# Shaping a nanobody against a Meiothermus YlxR protein

A proline, its ring rigid and nonpolar, sits between an aspartate and a threonine in a loop of the YlxR domain-containing protein from Meiothermus. That protein, possibly represented here by just one domain, is the target, and the binder is a 116-residue nanobody. Every structure and binding outcome below comes from computation, not experiment.

Target sequence: MPGKHIPIRQCVACRTRRPKRELLRIVLGEAGPVIDPTGRRPGRGAYVCPDNPECWSEKKLRRFAGAKATELSQALRTLLEGLLPRPS

Starting nanobody: QVQLQESGGGLVQAGGSLRLSCVASGRIDDDYAMVWFRQAPGKERKFVAAILDIHIRYAESVKGRFTISRDNAKNTVHLQMNSLKPEDTAVYYCHSRDVQTGAEYWGKGTQVTVSS

Numbering runs sequentially along each chain, not by an antibody scheme. Replacements are always in the binder, and each design is built on the running best and compared with it.

## D31E

What does lengthening Asp31 in CDR1 do, given a starting design with no reliable pose? The design comes out ahead in the prediction and becomes the running best. Glu31 rests against the target's Pro37 and forms a salt bridge with its Arg41. The extra reach may allow a pairing that offsets the like charge of the target's nearby Asp36.

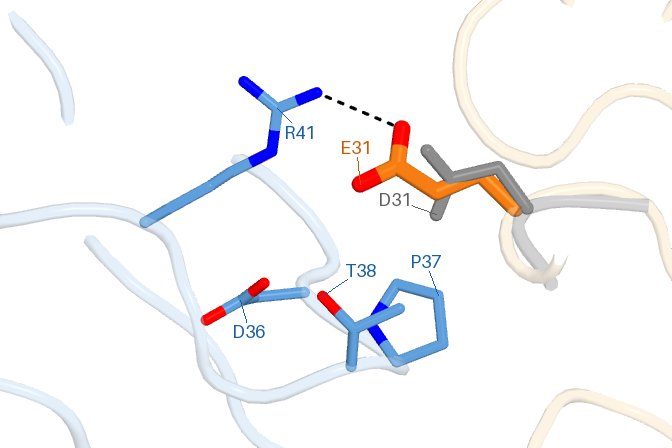
D31E beside target Asp36, Pro37, Thr38 and Arg41, with the old side chain gray, the new one orange and target residues blue. Only one of the repeated predictions is pictured each time, with dashes for its possible hydrogen bonds; the text goes by what most predictions agree on, which may be fewer bonds.

## V99L

Val99 in CDR3 lies against the target's Ile35, Pro37 and Leu79, so how does the larger leucine fare? The predicted loss is large. No dependable pose emerges, perhaps because leucine crowds the patch in this arrangement, and valine stays.

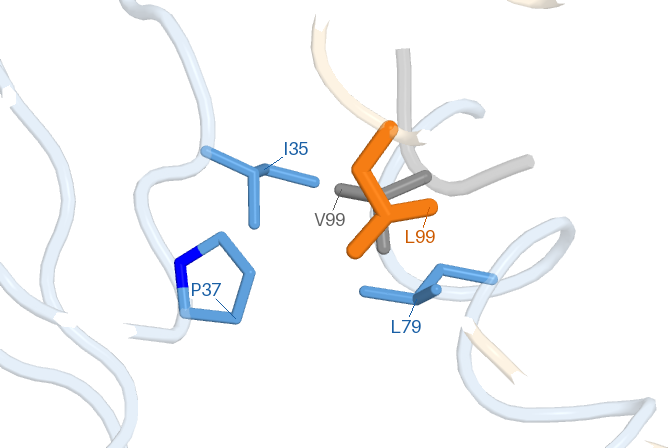
V99L with target Ile35, Pro37 and Leu79.

## I54E and H55L

In CDR2, Ile54 leans on the target's Arg21, while His55 hydrogen-bonds to the backbone of target Arg21 and Leu23 and touches Leu23 and Leu24. What follows from replacing both? The design is predicted to bind far more tightly, and both replacements carry forward.

Glu54 only grazes Arg21, while Leu55 meets the target's Glu22, Pro50 and Leu84. Elsewhere, binder Ala33 takes over from Phe47 against target Leu83. A better nonpolar fit may explain the gain, but neither replacement can be credited alone.

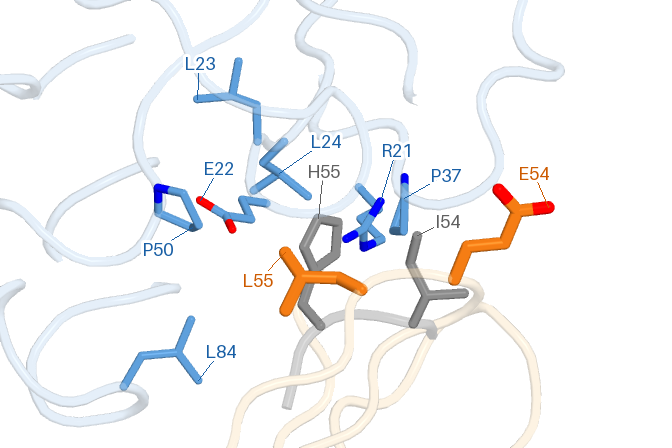
I54E and H55L with target Arg21, Glu22, Leu23, Leu24, Pro50 and Leu84.

## V99L with Glu54 and Leu55

Val99 now only brushes the target's Ile35, Pro37, Leu79 and Leu83. Is there room for leucine? The design falls far behind in the prediction, without a reliable pose. Those light contacts do not explain why.

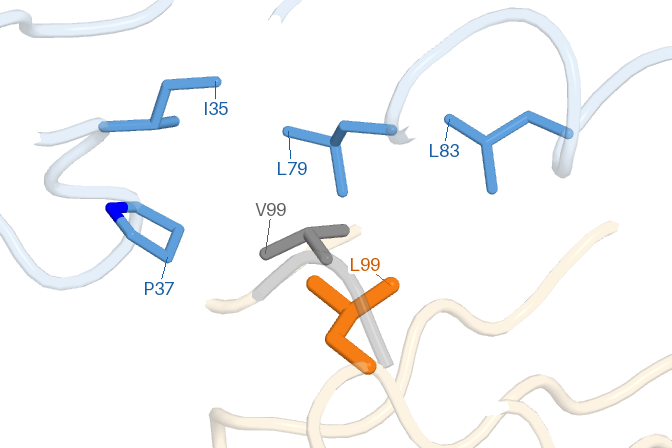
V99L with target Ile35, Pro37, Leu79 and Leu83.

## L52I

Leu52 in CDR2 rests on the target's Pro37, so what does its isomer do? Predicted binding is much weaker. Ile52 still touches Pro37, but binder Phe47 again replaces Ala33 against target Leu83. Branching nearer the backbone may shift how the binder sits.

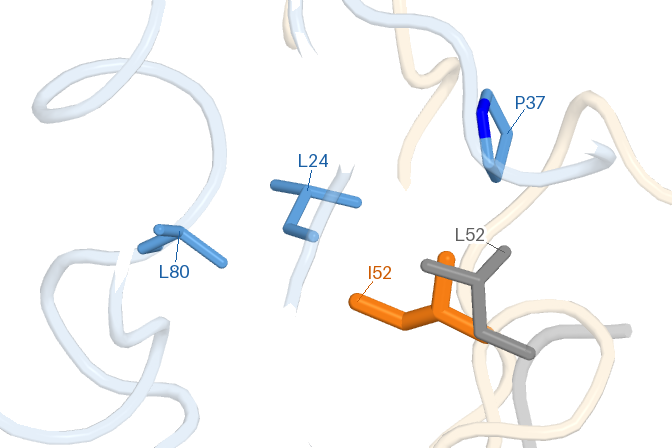
L52I with target Leu24, Pro37 and Leu80.

## Q100V

Gln100 in CDR3 hydrogen-bonds to the backbone of the target's Ile35. Can valine stand in? The result is a large predicted loss, with no trustworthy pose. Valine's side chain cannot hydrogen-bond, which may remove an anchor on this target strand.

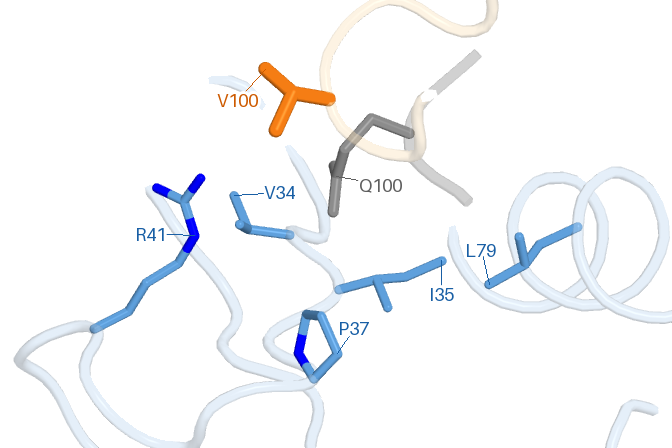
Q100V with target Val34, Ile35, Pro37, Arg41 and Leu79.

## L52Y

How does tyrosine fare where Leu52 meets the target's Pro37? It comes out far behind in the prediction and cannot be placed reliably. Aromatic rings often stack well on proline, but this one may be too bulky for the space.

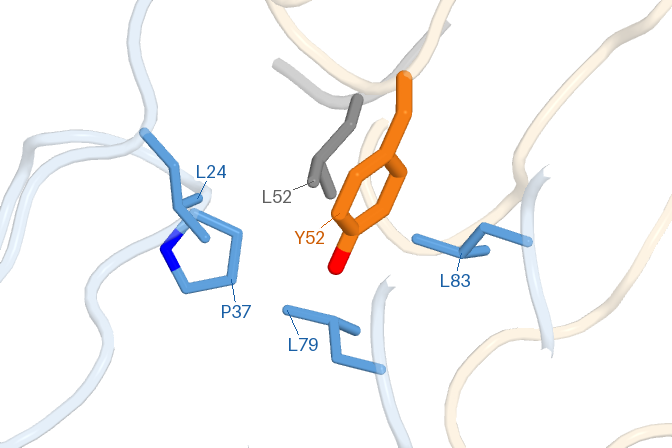
L52Y with target Leu24, Pro37, Leu79 and Leu83.

## D30Y and Q100F

Asp30 in CDR1 forms a salt bridge with the target's Arg40, and Gln100 bonds to the backbone of target Ile35. What if both become aromatic? The design is predicted to bind far more weakly and has no settled pose. Lost polar pairing is a plausible cause, though the two effects cannot be separated.

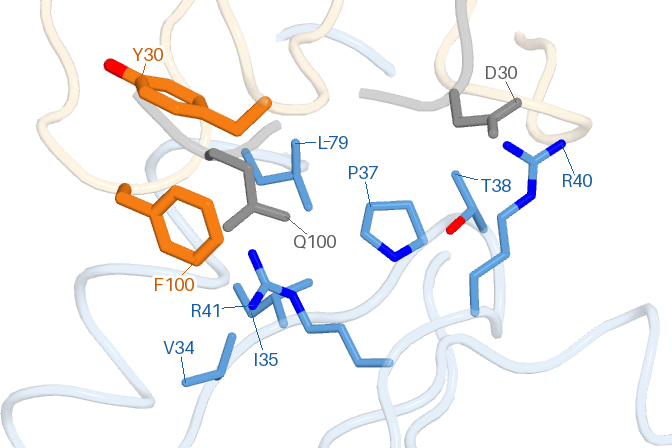
D30Y and Q100F with target Ile35, Pro37, Arg40 and Arg41.

## R97P

Arg97 in CDR3 hydrogen-bonds to the backbone of the target's Leu79 and Glu81 and lies along its Leu83. What does proline do here? Predicted binding drops sharply, and the pose becomes uncertain. Proline cannot donate hydrogen bonds at the end of this target helix and may also distort CDR3.

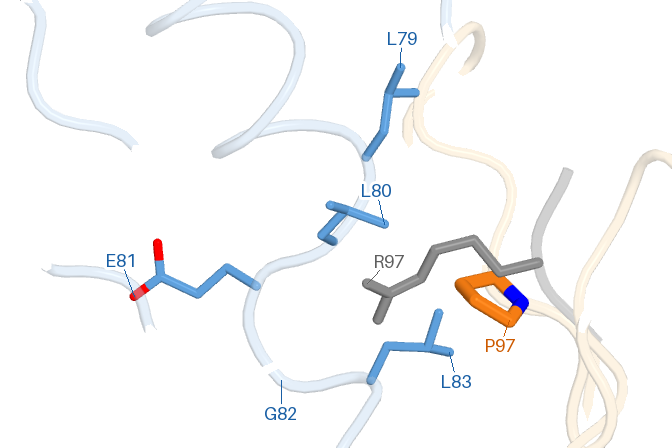
R97P, laid onto the earlier pose, with target Leu79, Glu81 and Leu83.

## E54W

Glu54 has only glancing contact with the target's Arg21, so what does tryptophan offer? The design comes out behind in the prediction. Trp54 lies against target Lys20 and Arg21, and binder Arg57 gains contacts with target Glu22 and Leu84. Added contact may not make up for losing a negative charge beside basic residues.

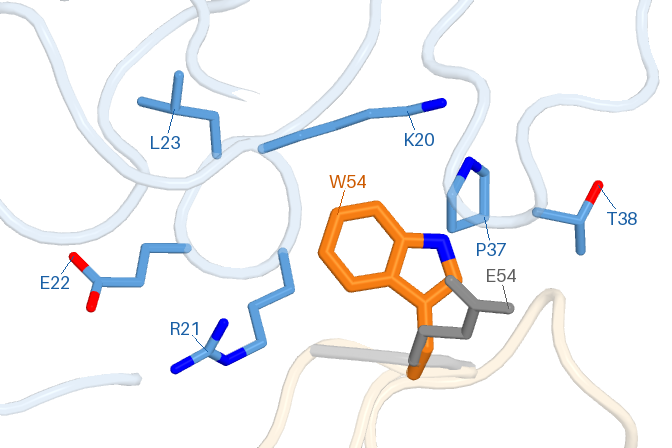
E54W with target Lys20, Arg21 and Glu22.

## D53I and V99L

Asp53 in CDR2 touches the target's Pro37 and Thr38, while Val99 skims target Ile35, Pro37, Leu79 and Leu83. What happens when isoleucine and leucine arrive together? The pair brings a predicted gain and joins the running best.

Ile53 contacts target Arg21, Leu24 and Pro37, and Leu99 rests on Pro37. Binder Leu52 moves from Pro37 to target Pro50. Target Arg21 gains a salt bridge with binder Asp30 and a backbone-to-backbone hydrogen bond with Glu54. Since V99L alone was a large predicted loss, Ile53 probably reseats the binder in a way that accommodates leucine.

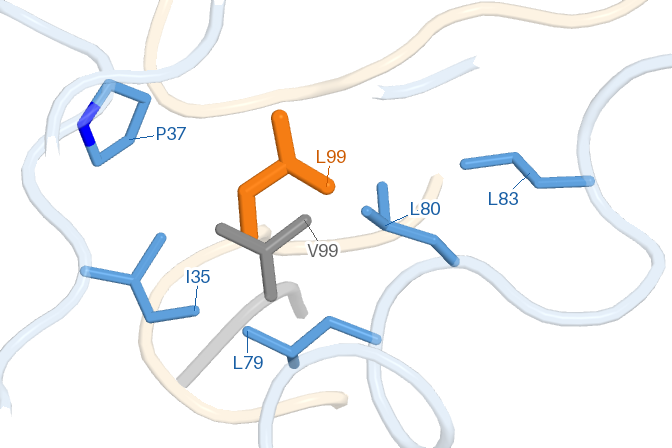
V99L with target Ile35, Pro37, Leu79, Leu80 and Leu83.

## I53S

Ile53 spans the target's Arg21, Leu24 and Pro37. How does a small polar residue compare? Serine is predicted to bind more weakly. It touches Pro37 and hydrogen-bonds to its backbone, but the new Asp30 and Glu54 bonds to Arg21 vanish, as does Leu52's contact with Pro50. Isoleucine's nonpolar bulk seems to support that arrangement.

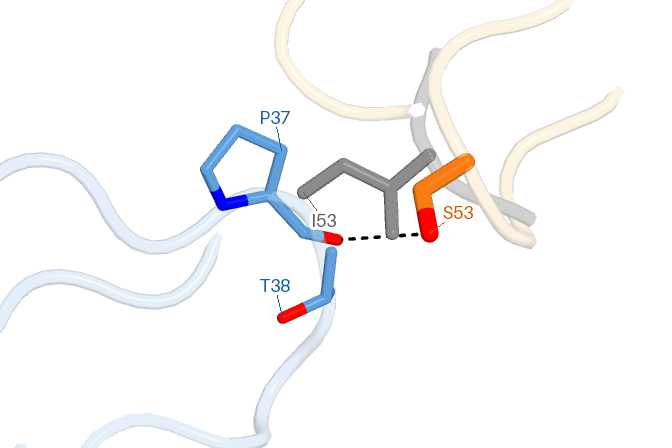
I53S, with the old binder laid onto the new pose, beside target Pro37 and Thr38.

## L99E

Leu99 sits on the target's Pro37, so what does a charge do there? The predicted loss is large, and no reliable pose remains. Burying a carboxylate among nonpolar residues is probably costly.

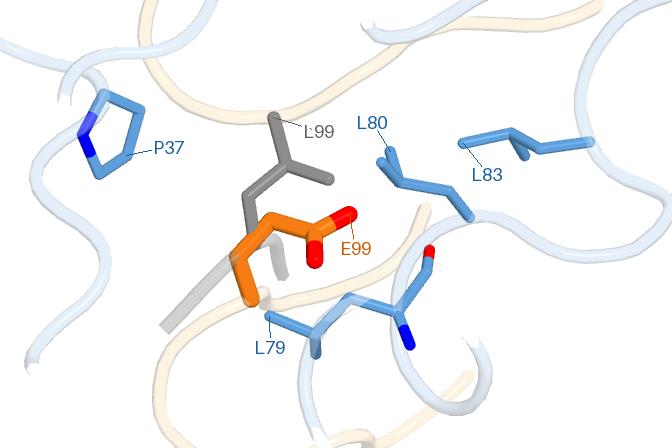
L99E, laid onto the earlier pose, with target Pro37, Leu79, Leu80 and Leu83.

## L99T

Can uncharged threonine take Leu99's place on the target's Pro37? It lands far behind in the prediction. Thr99 merely skims target Ile35, Pro37, Leu79 and Leu80, and is probably too short and polar for this patch.

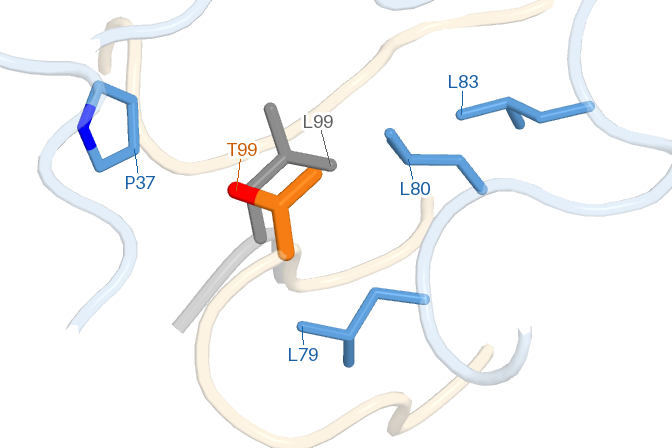
L99T with target Pro37, Leu79, Leu80 and Leu83.

## E31L

Glu31's contact at this stage is with the target's Pro37, so how does leucine compare? The replacement gives a predicted loss. Leu31 touches target Pro37 and Thr38, but binder Asp30 loses Thr38 and its salt bridge with target Arg21, and Ile53 also leaves Arg21. The cost may lie in these disturbed neighbours.

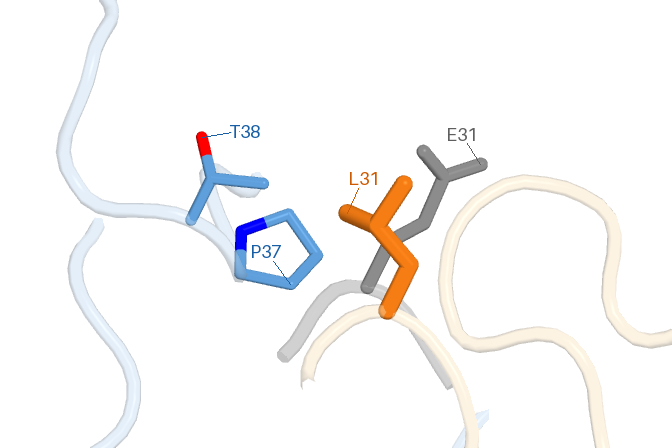
E31L with target Pro37 and Thr38.

## I53D and E54T

Ile53 touches the target's Arg21, Leu24 and Pro37, while Glu54 holds Arg21 through packing, a salt bridge and a backbone hydrogen bond. What do aspartate and threonine do in their place? Predicted binding is far weaker, with no dependable pose. Aspartate restores its earlier unfavorable pairing with Leu99, and threonine cannot form the salt bridge, so either or both may be responsible.

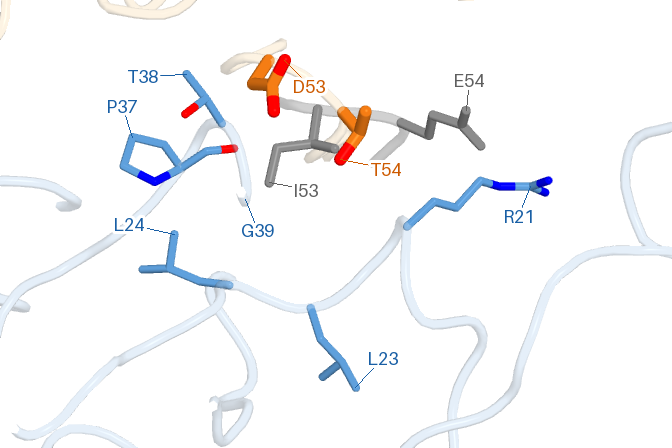
I53D and E54T with target Arg21, Leu23, Leu24 and Pro37.

## L52I with Ile53 and Leu99

Leu52 now rests on the target's Pro50, so how does isoleucine fare in this setting? It comes out ahead in the prediction and is kept. Ile52 touches both Pro50 and target Leu84, and binder Arg57 also reaches Leu84, although Ile53 leaves Pro37. The shape that was disfavored beside Pro37 appears to suit this other surface.

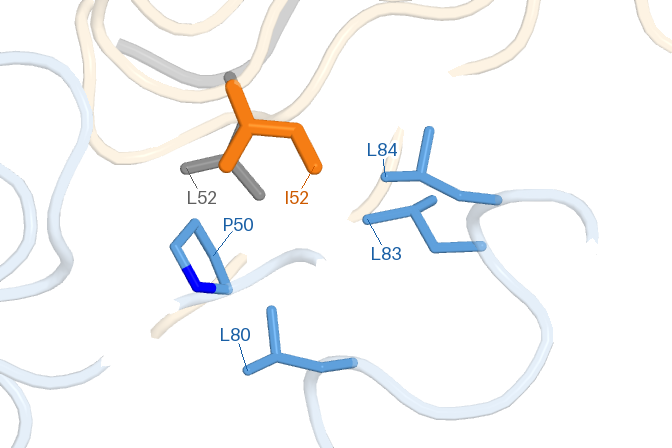
L52I with target Pro50, Leu80, Leu83 and Leu84.

## The overall best design

The best design carries D31E, L52I, D53I, I54E, H55L and V99L. It has a confidently modelled interface and is predicted to bind far more tightly than the start.

Final sequence: QVQLQESGGGLVQAGGSLRLSCVASGRIDDEYAMVWFRQAPGKERKFVAAIIIELIRYAESVKGRFTISRDNAKNTVHLQMNSLKPEDTAVYYCHSRDLQTGAEYWGKGTQVTVSS

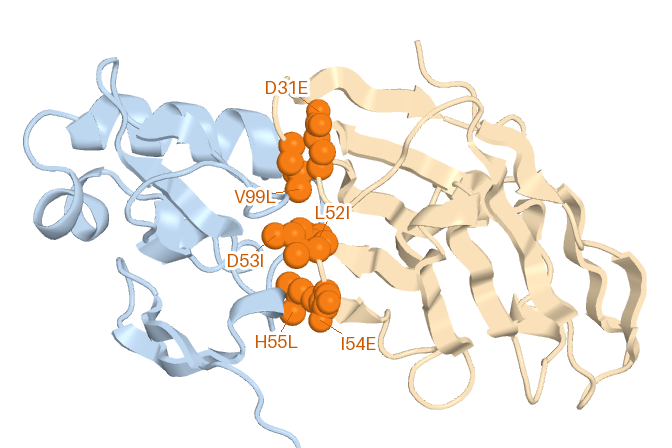
The final complex, target pale blue and binder pale orange, with side chains that differ from the start as orange spheres.

## What this target wants

The predictions favor aliphatic side chains on the target's nonpolar surfaces. Binder Leu99 covers Pro37 and Leu79, Ile53 meets Leu24, Ile52 spans Pro50 and Leu84, and Leu55 adjoins Pro50. Binder Ala33 and framework Phe47 add contacts with target Leu83, Leu84 and Pro85.

Around these, the predictions favor well-placed polar groups. Binder Glu54 pairs with target Arg21, and Glu31 is preferred over aspartate or leucine beside Pro37. Binder Gln100 and Arg97 hydrogen-bond to the target's backbone, at Ile35 and at Leu79 and Glu81 respectively. Binder Arg57 pairs with target Asp51, although it sits near the like-charged Arg18.

They disfavor aromatic bulk at binder positions 52 and 54, polar side chains at 53 and 99, and losing the hydrogen-bonding side chains at 97 and 100. Fit also depends on context: Leu99 is favored only alongside Ile53, and Ile52 only once both are present.